# Designing a minibinder against a GNAT family N-acetyltransferase

The target is a GNAT family N-acetyltransferase from Flavobacteriia.

Target sequence: MKVPTKGTAYADKELNNMYQAYSVPRSKYFVVEFGDQILGGAGIMPLNREAENICELQKMYLHPKARGKGVGSNLLKLCLSFARENNFSLCYLETMPYMLDAQELYRKNGFVYINKPMGDTGHYSCSVWMTKEL

Starting binder sequence: EKERGVHMAIIRFDEDGNILDEVEIYSNNDSSSSDSSEAREKLRRVERLMDRLARGGPDDDDDDFFFFFDNFFFD

Here is the predicted structure of the unmutated complex.
């Protein structure tokens, strides 16, 4: 049984890990609204333990109700525009080997594979790493 | 007003995937948003998203966000 997070004690604290994660400078999370529903999102933030010009694309997902309409491509382009505006010159991401459609989208948008991870993300399940020059 | 706050925006998409609107959201002091009631409504929607993300965390699955992982995307 989980505890409701209605905005009593939990609300007094940076509410959720999502709120806390995207309160740092040069970061932004874009929430997808489609058909009057919140159906996805993606975010950009500085890549931990790397040079100041490197960002990471994080938490990109899209509910099936919002796919097949170009939403994902436009969301990705929006994230990359934010990264350029904030003086990042390299965008990094991690993904899963079986995420073939996502990898294809990233490749079509100029991401290339690299042979080792960057930063210290702590993600043990991701073993595909890609970067894009901005 | 926008310093120290959460850096988030709601992006509305039409049925063809075009971006209709972008509303930036800040969780700063009490003036939560500009003078627009539209901005207050957007803030309420973000609060609902944050609640859903919290519920879909380590406790239980959530029907609305069954895939919420980094680098997960298709199409």
């Amino acid at each position: 049984m989980k505890v409701p997070t209605k905005g009593t004690a939990y609300a007094d604290k940076e509410l959720n890990n999502m709120y806390q994660a995207y309160s740092v400078p040069r970061s932004k999370y874009f929430v997808v609204e489609f058909g009057d529903q919140i159906l996805g999102g993606a975010g950009i933030m500085p890549l931990n333990r790397e040079a100041e010009n490197i960002c990471e694309l994080q938490k990109m997902y899209l509910h099936p109700k919002a796919r097949g309409k170009g939403v994902g491509s436009n969301l990705l382009k929006l994230c990359l525009s934010f990264a350029r505006e904030n003086n990042f010159s390299l965008c990094y991401l991690e993904t899963m080997p079986y995420m073939l459609d996502a990898q294809e989208l990233y490749r079509k948008n100029g991401f290339v594979y690299i042979n080792k991870p960057m930063g210290d993300t702590g993600h043990y399940s991701c073993s595909v790493w890609m970067t894009k020059e901005l | 007003e926008k310093e120290r706050g959460v850096h988030m925006a709601i992006i509305r998409f039409d049925e063809d995937g075009n971006i209709l609107d972008e509303v930036e959201i800040y969780s700063n002091n009490d003036s939560s948003s500009s003078d627009s009631s539209e901005a207050r409504e957007k803030l309420r929607r973000v609060e609902r998203l944050m609640d859903r993300l919290a519920r879909g965390g380590p406790d239980d699955d959530d029907d609305d966000f069954f895939f919420f992982f980094d680098n997960f995307f298709f199409d």

All structures and binding outcomes here are computed predictions, not measurements.

## 1. F65M and F73M

In the starting binder's tail loop, F65 rests against target Y61, and F73 grazes target D101 and A102. How do F65M and F73M affect complex formation?

Result: Complex formation is predicted to be essentially unaffected, so the starting binder remains the best design so far. M65 has no stable partner, and M73 only brushes target R67. The aromatic contact at binder position 65 seems dispensable.

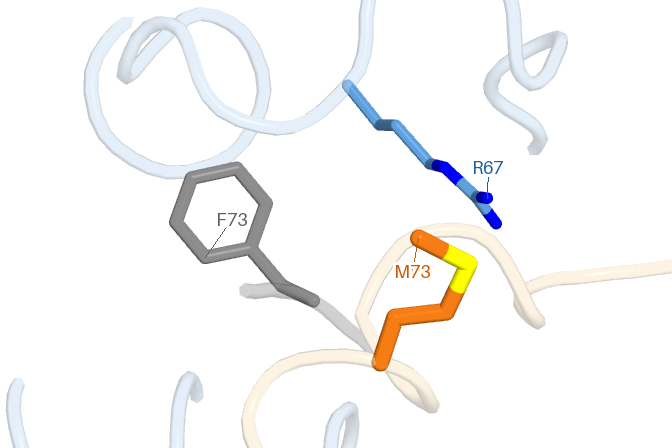
F73M near target R67, with the old binder overlaid on the new pose, the old side chain gray, the new one orange and target residues blue. These views use one predicted model apiece and draw its polar contacts as dashes; the text goes by what most predictions agree on, which may be fewer bonds.

## 2. E15K, K42E and D70H

Binder loop residue E15 skims target F34 and K69, and helix residue K42 forms a salt bridge with target E33. In the tail, D70 hydrogen-bonds to target H123 and the target K59 backbone. Is the variant with E15K, K42E and D70H a stronger binder?

Result: No, it is predicted to be about equivalent and is set aside. K15 skims the same residues, while E42 and H70 lose their partners. The binder shifts, bringing its helix against target L15 and Y19, which may offset the lost polar contacts.

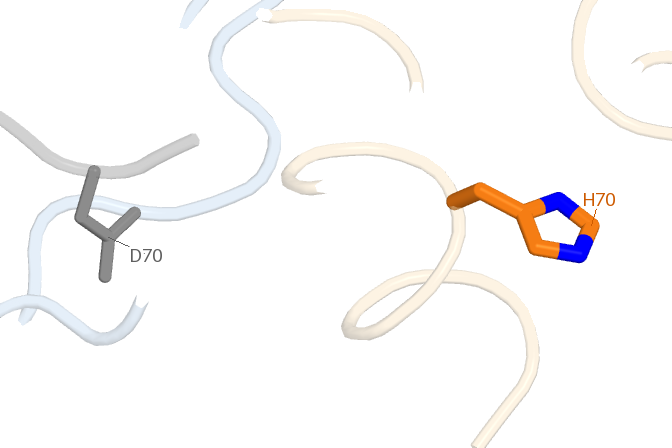
D70H, with the old binder overlaid on the new pose and no target residue near enough to draw.

## 3. L43F and D51R

L43 and D51 sit in the binder's helix, neither in lasting contact with the target. Are L43F and D51R favourable for binding?

Result: Yes, they are predicted to be favourable, and both carry forward into the new best design so far. F43 nestles against target M18, Y19, Y22 and Y29, and R51 hydrogen-bonds to target N16. The larger ring plausibly fills an aromatic patch that leucine fails to engage, though this variant cannot separate the two swaps.

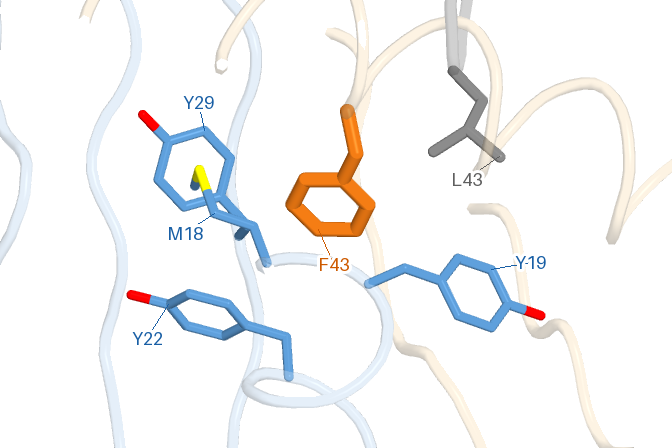
L43F among target M18, Y19, Y22 and Y29, with the old binder overlaid on the new pose.

## 4. I11V, M50L and D75N

I11, on the binder's first strand, touches target F30 and L78 and pairs its backbone with target V31 and E33. Helix residue M50 meets target L15, K59 and Y61. Terminal D75 forms a salt bridge with target K59 but lies near the like-charged target E14. What is the expected outcome of I11V, M50L and D75N?

Result: Binding is expected to stay about the same, and the swaps are not kept. V11 preserves the strand contacts, L50 meets target L15, M18, Y19 and Y29, and N75 grazes target Q58. Similar hydrophobic side chains appear acceptable at binder positions 11 and 50.

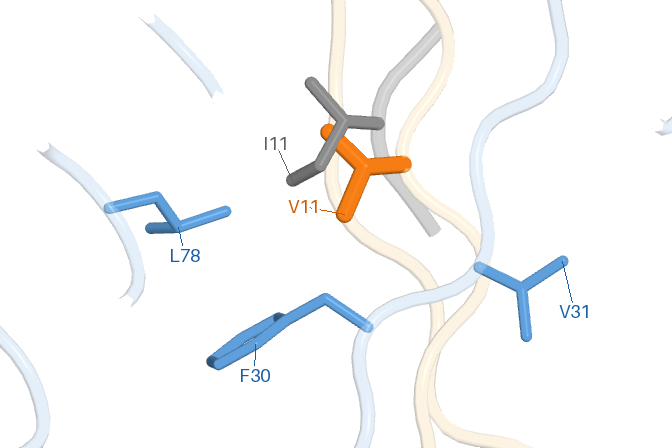
I11V beside target F30, V31 and L78.

## 5. R12W and E47R

Binder strand residue R12 lightly touches target E33. Helix residue E47 lies against target L15, N16 and M18, hydrogen-bonding to the backbone of the last. Do R12W and E47R undermine the best design so far?

Result: Yes, predicted binding falls sharply, and both are dropped. W12 rests on target E33, while R47 moves to target Y19 and binder V46 leaves target M18. Reversing the charge at position 47 may unseat the helix, but the bulky tryptophan could also contribute.

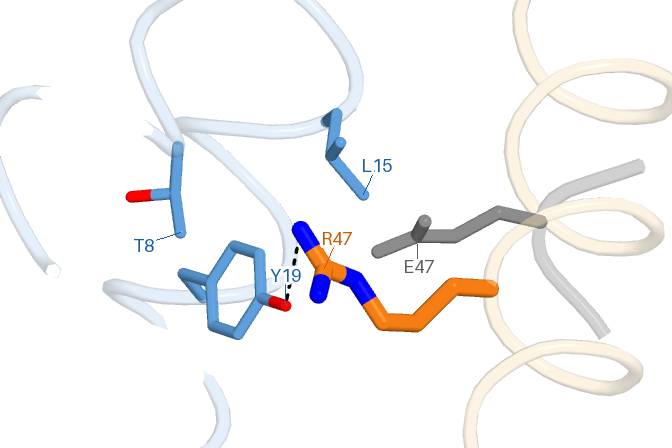
E47R with target T8, L15 and Y19, the old binder overlaid on the new pose.

## 6. H7Q and A9W

On the binder's first strand, H7 touches target K28 and A9 touches target F30. Both pair with the backbone of target Y29, and A9 also with target V31. Do H7Q and A9W raise binding?

Result: They don't; they lower predicted binding greatly and are discarded. The backbone pairing survives, with Q7 now against target S23 and W9 against target K28 and F30. The contacts show no clear cause, although tryptophan may be too large to fit without moving the binder.

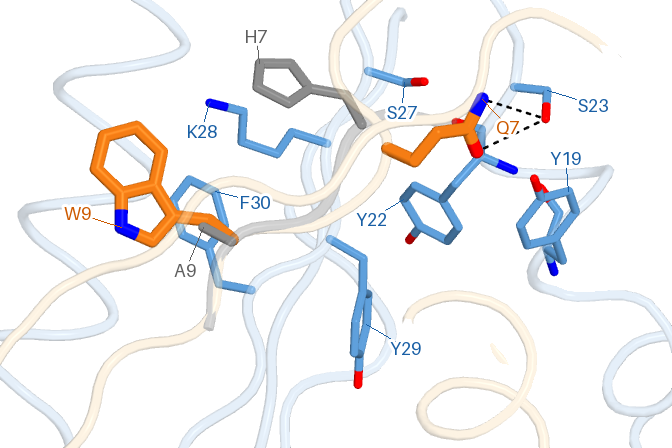
H7Q and A9W with target residues including S23, K28, Y29 and F30.

## 7. R51T and F66P

Binder helix residue R51 hydrogen-bonds to target N16, and tail residue F66 leans on target P64. What do R51T and F66P do to complex formation?

Result: They are predicted to leave it about unchanged and are not adopted. Neither new residue holds a target contact, so both old contacts seem expendable. This hints that F43 accounts for more of the gain in variant 3.

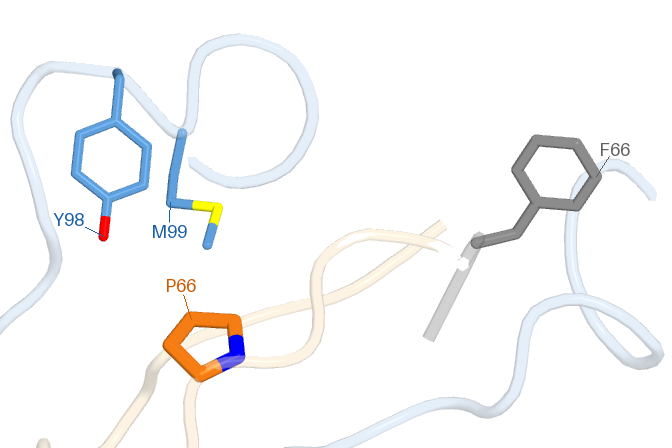
F66P with target Y98 and M99, the old binder overlaid on the new pose.

## 8. M8R, M50L and F72R

Binder strand residue M8 contacts target V31, helix residue M50 contacts target L15, K59 and Y61, and tail residue F72 also meets target Y61. Do M8R, M50L and F72R make a stronger binder?

Result: No, the variant is predicted to be weaker and is dropped. R8 turns to target Y19 and hydrogen-bonds to its backbone, L50 meets target L15, M18 and Y61, and R72 has no steady partner. Since M50L is tolerated in variant 4, replacing hydrophobic residues with arginine is the likelier cost.

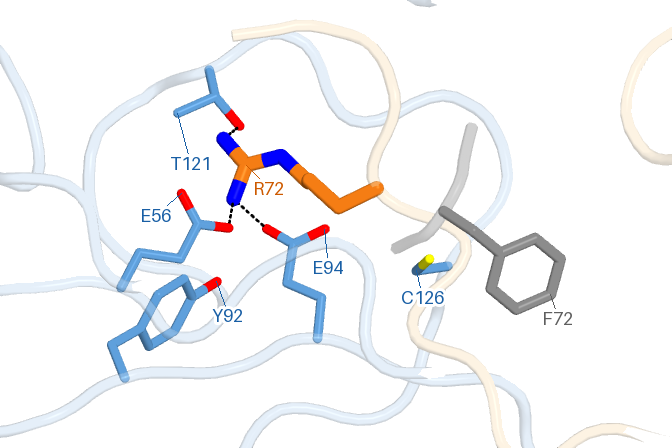
F72R with target residues including E56, Y92 and E94, the old binder overlaid on the new pose.

## 9. E24D, L53A and F69P

E24, on the binder's second strand, forms a salt bridge with target K28. Helix residue L53 has no stable target contact, and tail residue F69 touches target L62. Would E24D, L53A and F69P be a favourable change?

Result: Yes, the predicted gain is large, and all three join L43F and D51R in the best design so far. D24 keeps the salt bridge, A53 settles against target Y61, and P69 just brushes target Y98. Binder V46 and L49 gain contacts with target V31 and L39, respectively. A smaller residue at position 53 may let the helix sit closer, but no swap is tested alone.

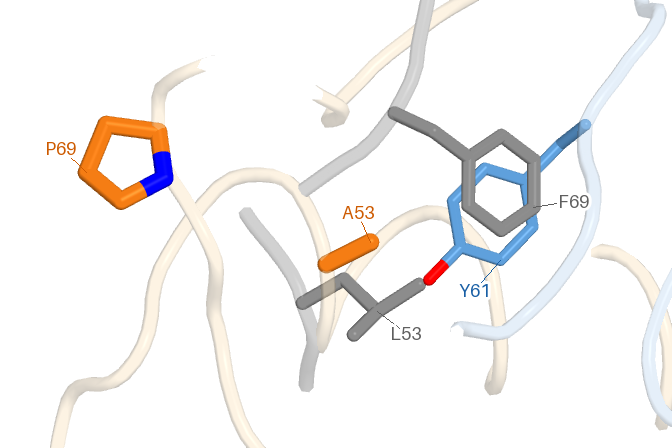
F69P and L53A with target Y61, the old binder overlaid on the new pose.

## 10. F68L and P69V

In the binder's tail, F68 has no lasting partner and P69 grazes target Y98. What binding outcome is expected from F68L and P69V?

Result: Binding is expected to diminish, so neither is kept. Both new residues hydrogen-bond through their backbones to target M60 and Y106 and pack against nearby side chains. However, binder L49 and A53 lose target Y61. The tail may be gaining its hold at the expense of more useful helix packing.

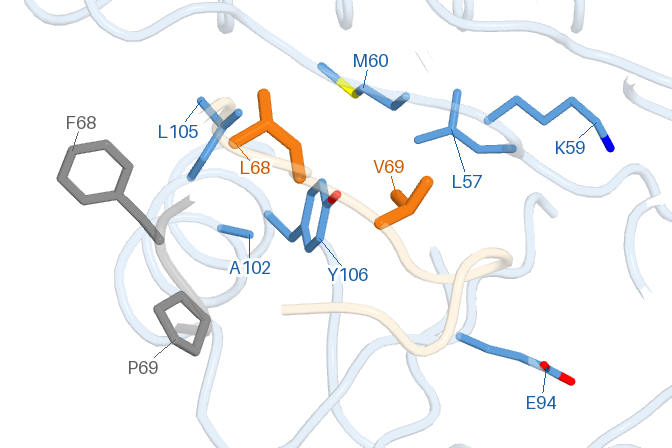
F68L and P69V with target residues including L57, M60, A102 and Y106, the old binder overlaid on the new pose.

## 11. R4I, R12K and D24E

Binder loop residue R4 touches target P25, while strand residues R12 and D24 form salt bridges with target E33 and K28, respectively. Do R4I, R12K and D24E undermine what the design does well?

Result: No, the variant keeps pace in predicted binding, though it is not adopted. I4 spreads across target S23, V24 and P25, K12 only skims target E33, and E24 retains the bridge. Either acid appears to serve at position 24, and the added packing may balance the lost bridge at position 12.

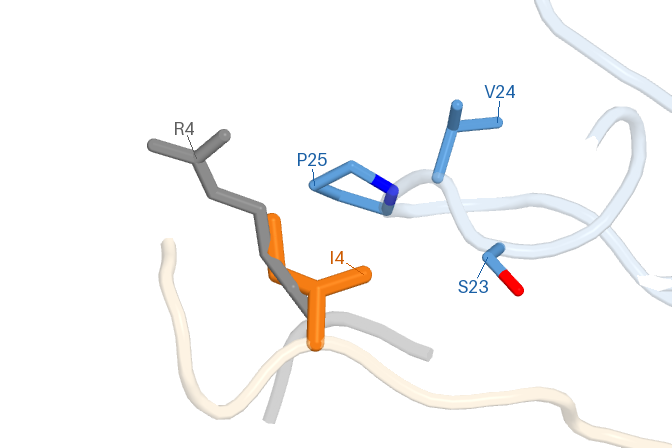
R4I beside target S23, V24 and P25.

## 12. A9G, L49F and F68Y

Binder strand residue A9 touches target F30 and pairs with target Y29 and V31. Helix residue L49 meets target I38, L39 and Y61, while tail residue F68 has no steady partner. Do A9G, L49F and F68Y raise binding?

Result: They don't; predicted binding drops, and they are discarded. G9 keeps the pairing but loses target F30, F49 loses target L39, and Y68 reaches target Y61 and M99. Binder V46 and A53 also lose contacts. Glycine may loosen the strand, and the larger F49 may displace the helix.

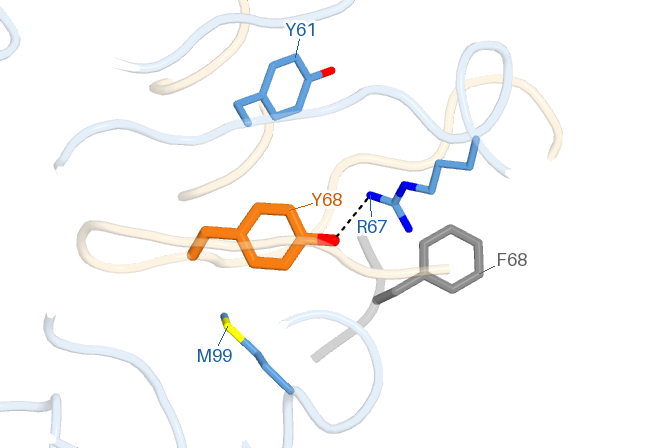
F68Y with target Y61, R67 and M99, the old binder overlaid on the new pose.

## 13. G5R and R44A

Binder loop residue G5 brushes target Y22, S23 and V24, and helix residue R44 makes no stable target contact. How does complex formation respond to G5R and R44A?

Result: It is predicted to be disfavoured, and the swaps are dropped. R5 grazes target Y22 and S23, and A44 remains unengaged. The contacts do not explain the decline; perhaps the loop needs glycine's flexibility.

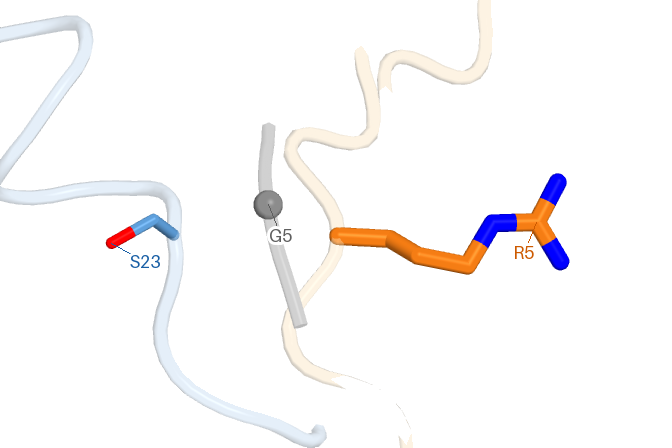
G5R near target S23.

## 14. F66R and D70R

Neither F66 nor D70 in the binder's tail now has a consistent target partner. Is the variant with F66R and D70R stronger than the best design so far?

Result: No, its modelled binding is about equivalent, and it is set aside. R66 stays unengaged, while R70 forms a salt bridge with target E56. A bridge from a presumably mobile tail may scarcely repay the cost of holding that tail still.

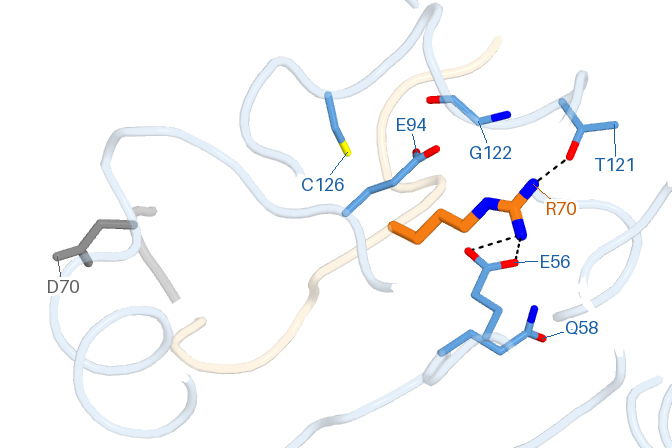
D70R with target residues including E56, Q58 and E94, the old binder overlaid on the new pose.

## 15. I10G and F13N

On the binder's first strand, I10 lies against target E33. F13 contacts target V32, F34 and V71 and pairs with the target E33 backbone. Are I10G and F13N favourable swaps?

Result: No, they are predicted to be unfavourable and are not kept. G10 makes only glancing contacts. N13 keeps the pairing, adds a hydrogen bond to the same backbone and still touches target F34, but loses target V32 and V71. Lost hydrophobic packing and a more flexible strand are both plausible causes.

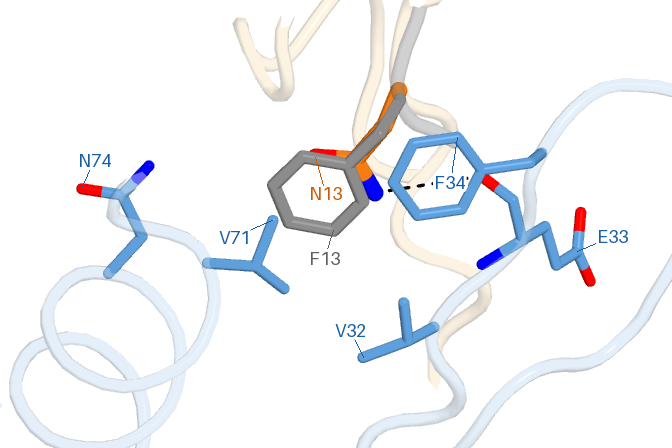
F13N among target V32, E33, F34, V71 and N74.

## 16. H7Y, E47A and F72R

Binder strand residue H7 touches target K28 and pairs with target Y29. Helix residue E47 contacts target M18 and hydrogen-bonds to its backbone, and tail residue F72 skims target Y61 and M99. What should be expected from H7Y, E47A and F72R?

Result: Predicted binding is greatly diminished, and the variant is dropped. Y7 adds target F82 and R72 forms salt bridges with target E56 and E94, but A47 trades target M18 for target E14. Every steep decline so far alters H7 or E47, suggesting that they matter, although neither is changed alone.

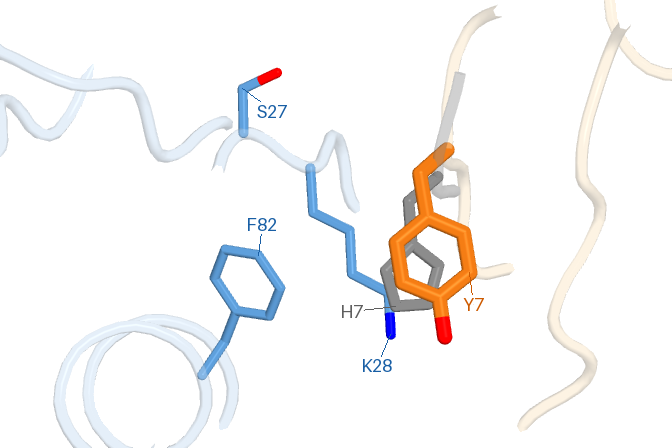
H7Y beside target S27, K28 and F82.

## 17. R44E, R45D and R55Y

In the binder's helix, R44 has no steady partner, R45 touches target I38 and hydrogen-bonds to the target D36 backbone, and R55 grazes target V3. Do R44E, R45D and R55Y undermine the best design so far?

Result: Yes, they weaken predicted binding and are discarded. D45 still touches target I38 but loses the hydrogen bond, while E44 and Y55 make no lasting contact. Added negative charge may sit poorly near the target's acidic E33 and D36.

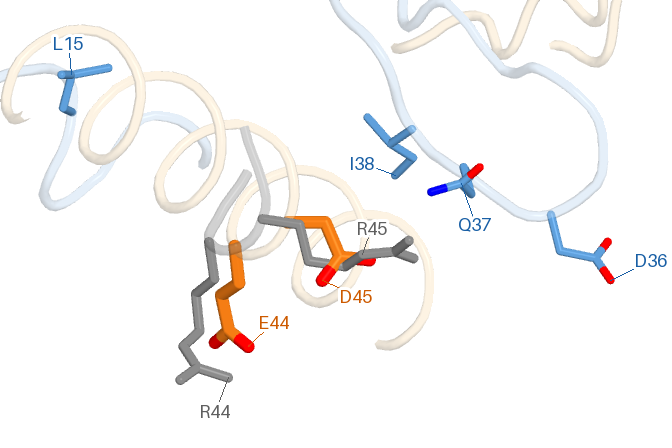
R45D and R44E with target L15, D36, Q37 and I38.

## 18. I11N, N29A and S36F

Binder strand residue I11 rests on target F30 and L78 and pairs with target V31 and E33. Binder loop residue N29 is unengaged, and helix residue S36 hydrogen-bonds to target Y19. Do I11N, N29A and S36F raise binding?

Result: They don't; computed binding is lower, and none is kept. N11 retains the pairing but loses the packing, A29 stays unengaged, and F36 leans on target Y19 without the hydrogen bond. As valine is tolerated at position 11, asparagine's polarity is a likely cost, though S36F may share responsibility.

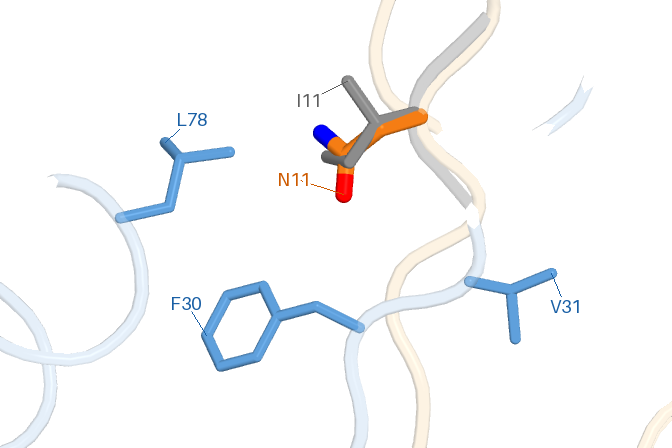
I11N beside target F30, V31 and L78.

## What this target wants from a binder

The best design overall is variant 9, carrying E24D, L43F, D51R, L53A and F69P. Its interface is confidently modelled, and it is predicted to bind far better than the start.

Final binder sequence: EKERGVHMAIIRFDEDGNILDEVDIYSNNDSSSSDSSEAREKFRRVERLMRRAARGGPDDDDDDFFFFPDNFFFD

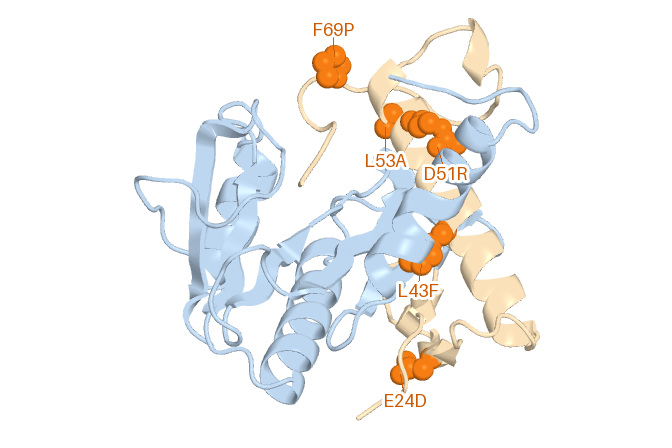
The final complex, with the target pale blue, the binder pale orange and side chains that differ from the start as orange spheres.

The predictions favour a binder strand whose positions 7, 9, 11 and 13 pair with the backbone of target Y29, V31 and E33. That pairing persists in variants predicted to be weaker, so side chains evidently matter too. The preferred set is histidine at 7, alanine at 9, isoleucine or valine at 11 against target F30 and L78, and phenylalanine at 13 against target V32, F34 and V71. Either acid at binder position 24 can meet target K28.

On the binder's helix, they favour an aromatic residue at 43 among target M18, Y19, Y22 and Y29, with R45 and E47 hydrogen-bonding to the target backbone. Leucine at 49 and a small residue at 53 pack against target Y61. Because swaps come in groups, these individual preferences are inferences.

The predictions argue against glycine in the paired strand, polar replacements for its hydrophobic residues, added bulk at binder positions 9 and 49, and acids at 44 and 45. Extra tail contacts bring no reliable predicted gain and appear not to be worth any loss of helix packing.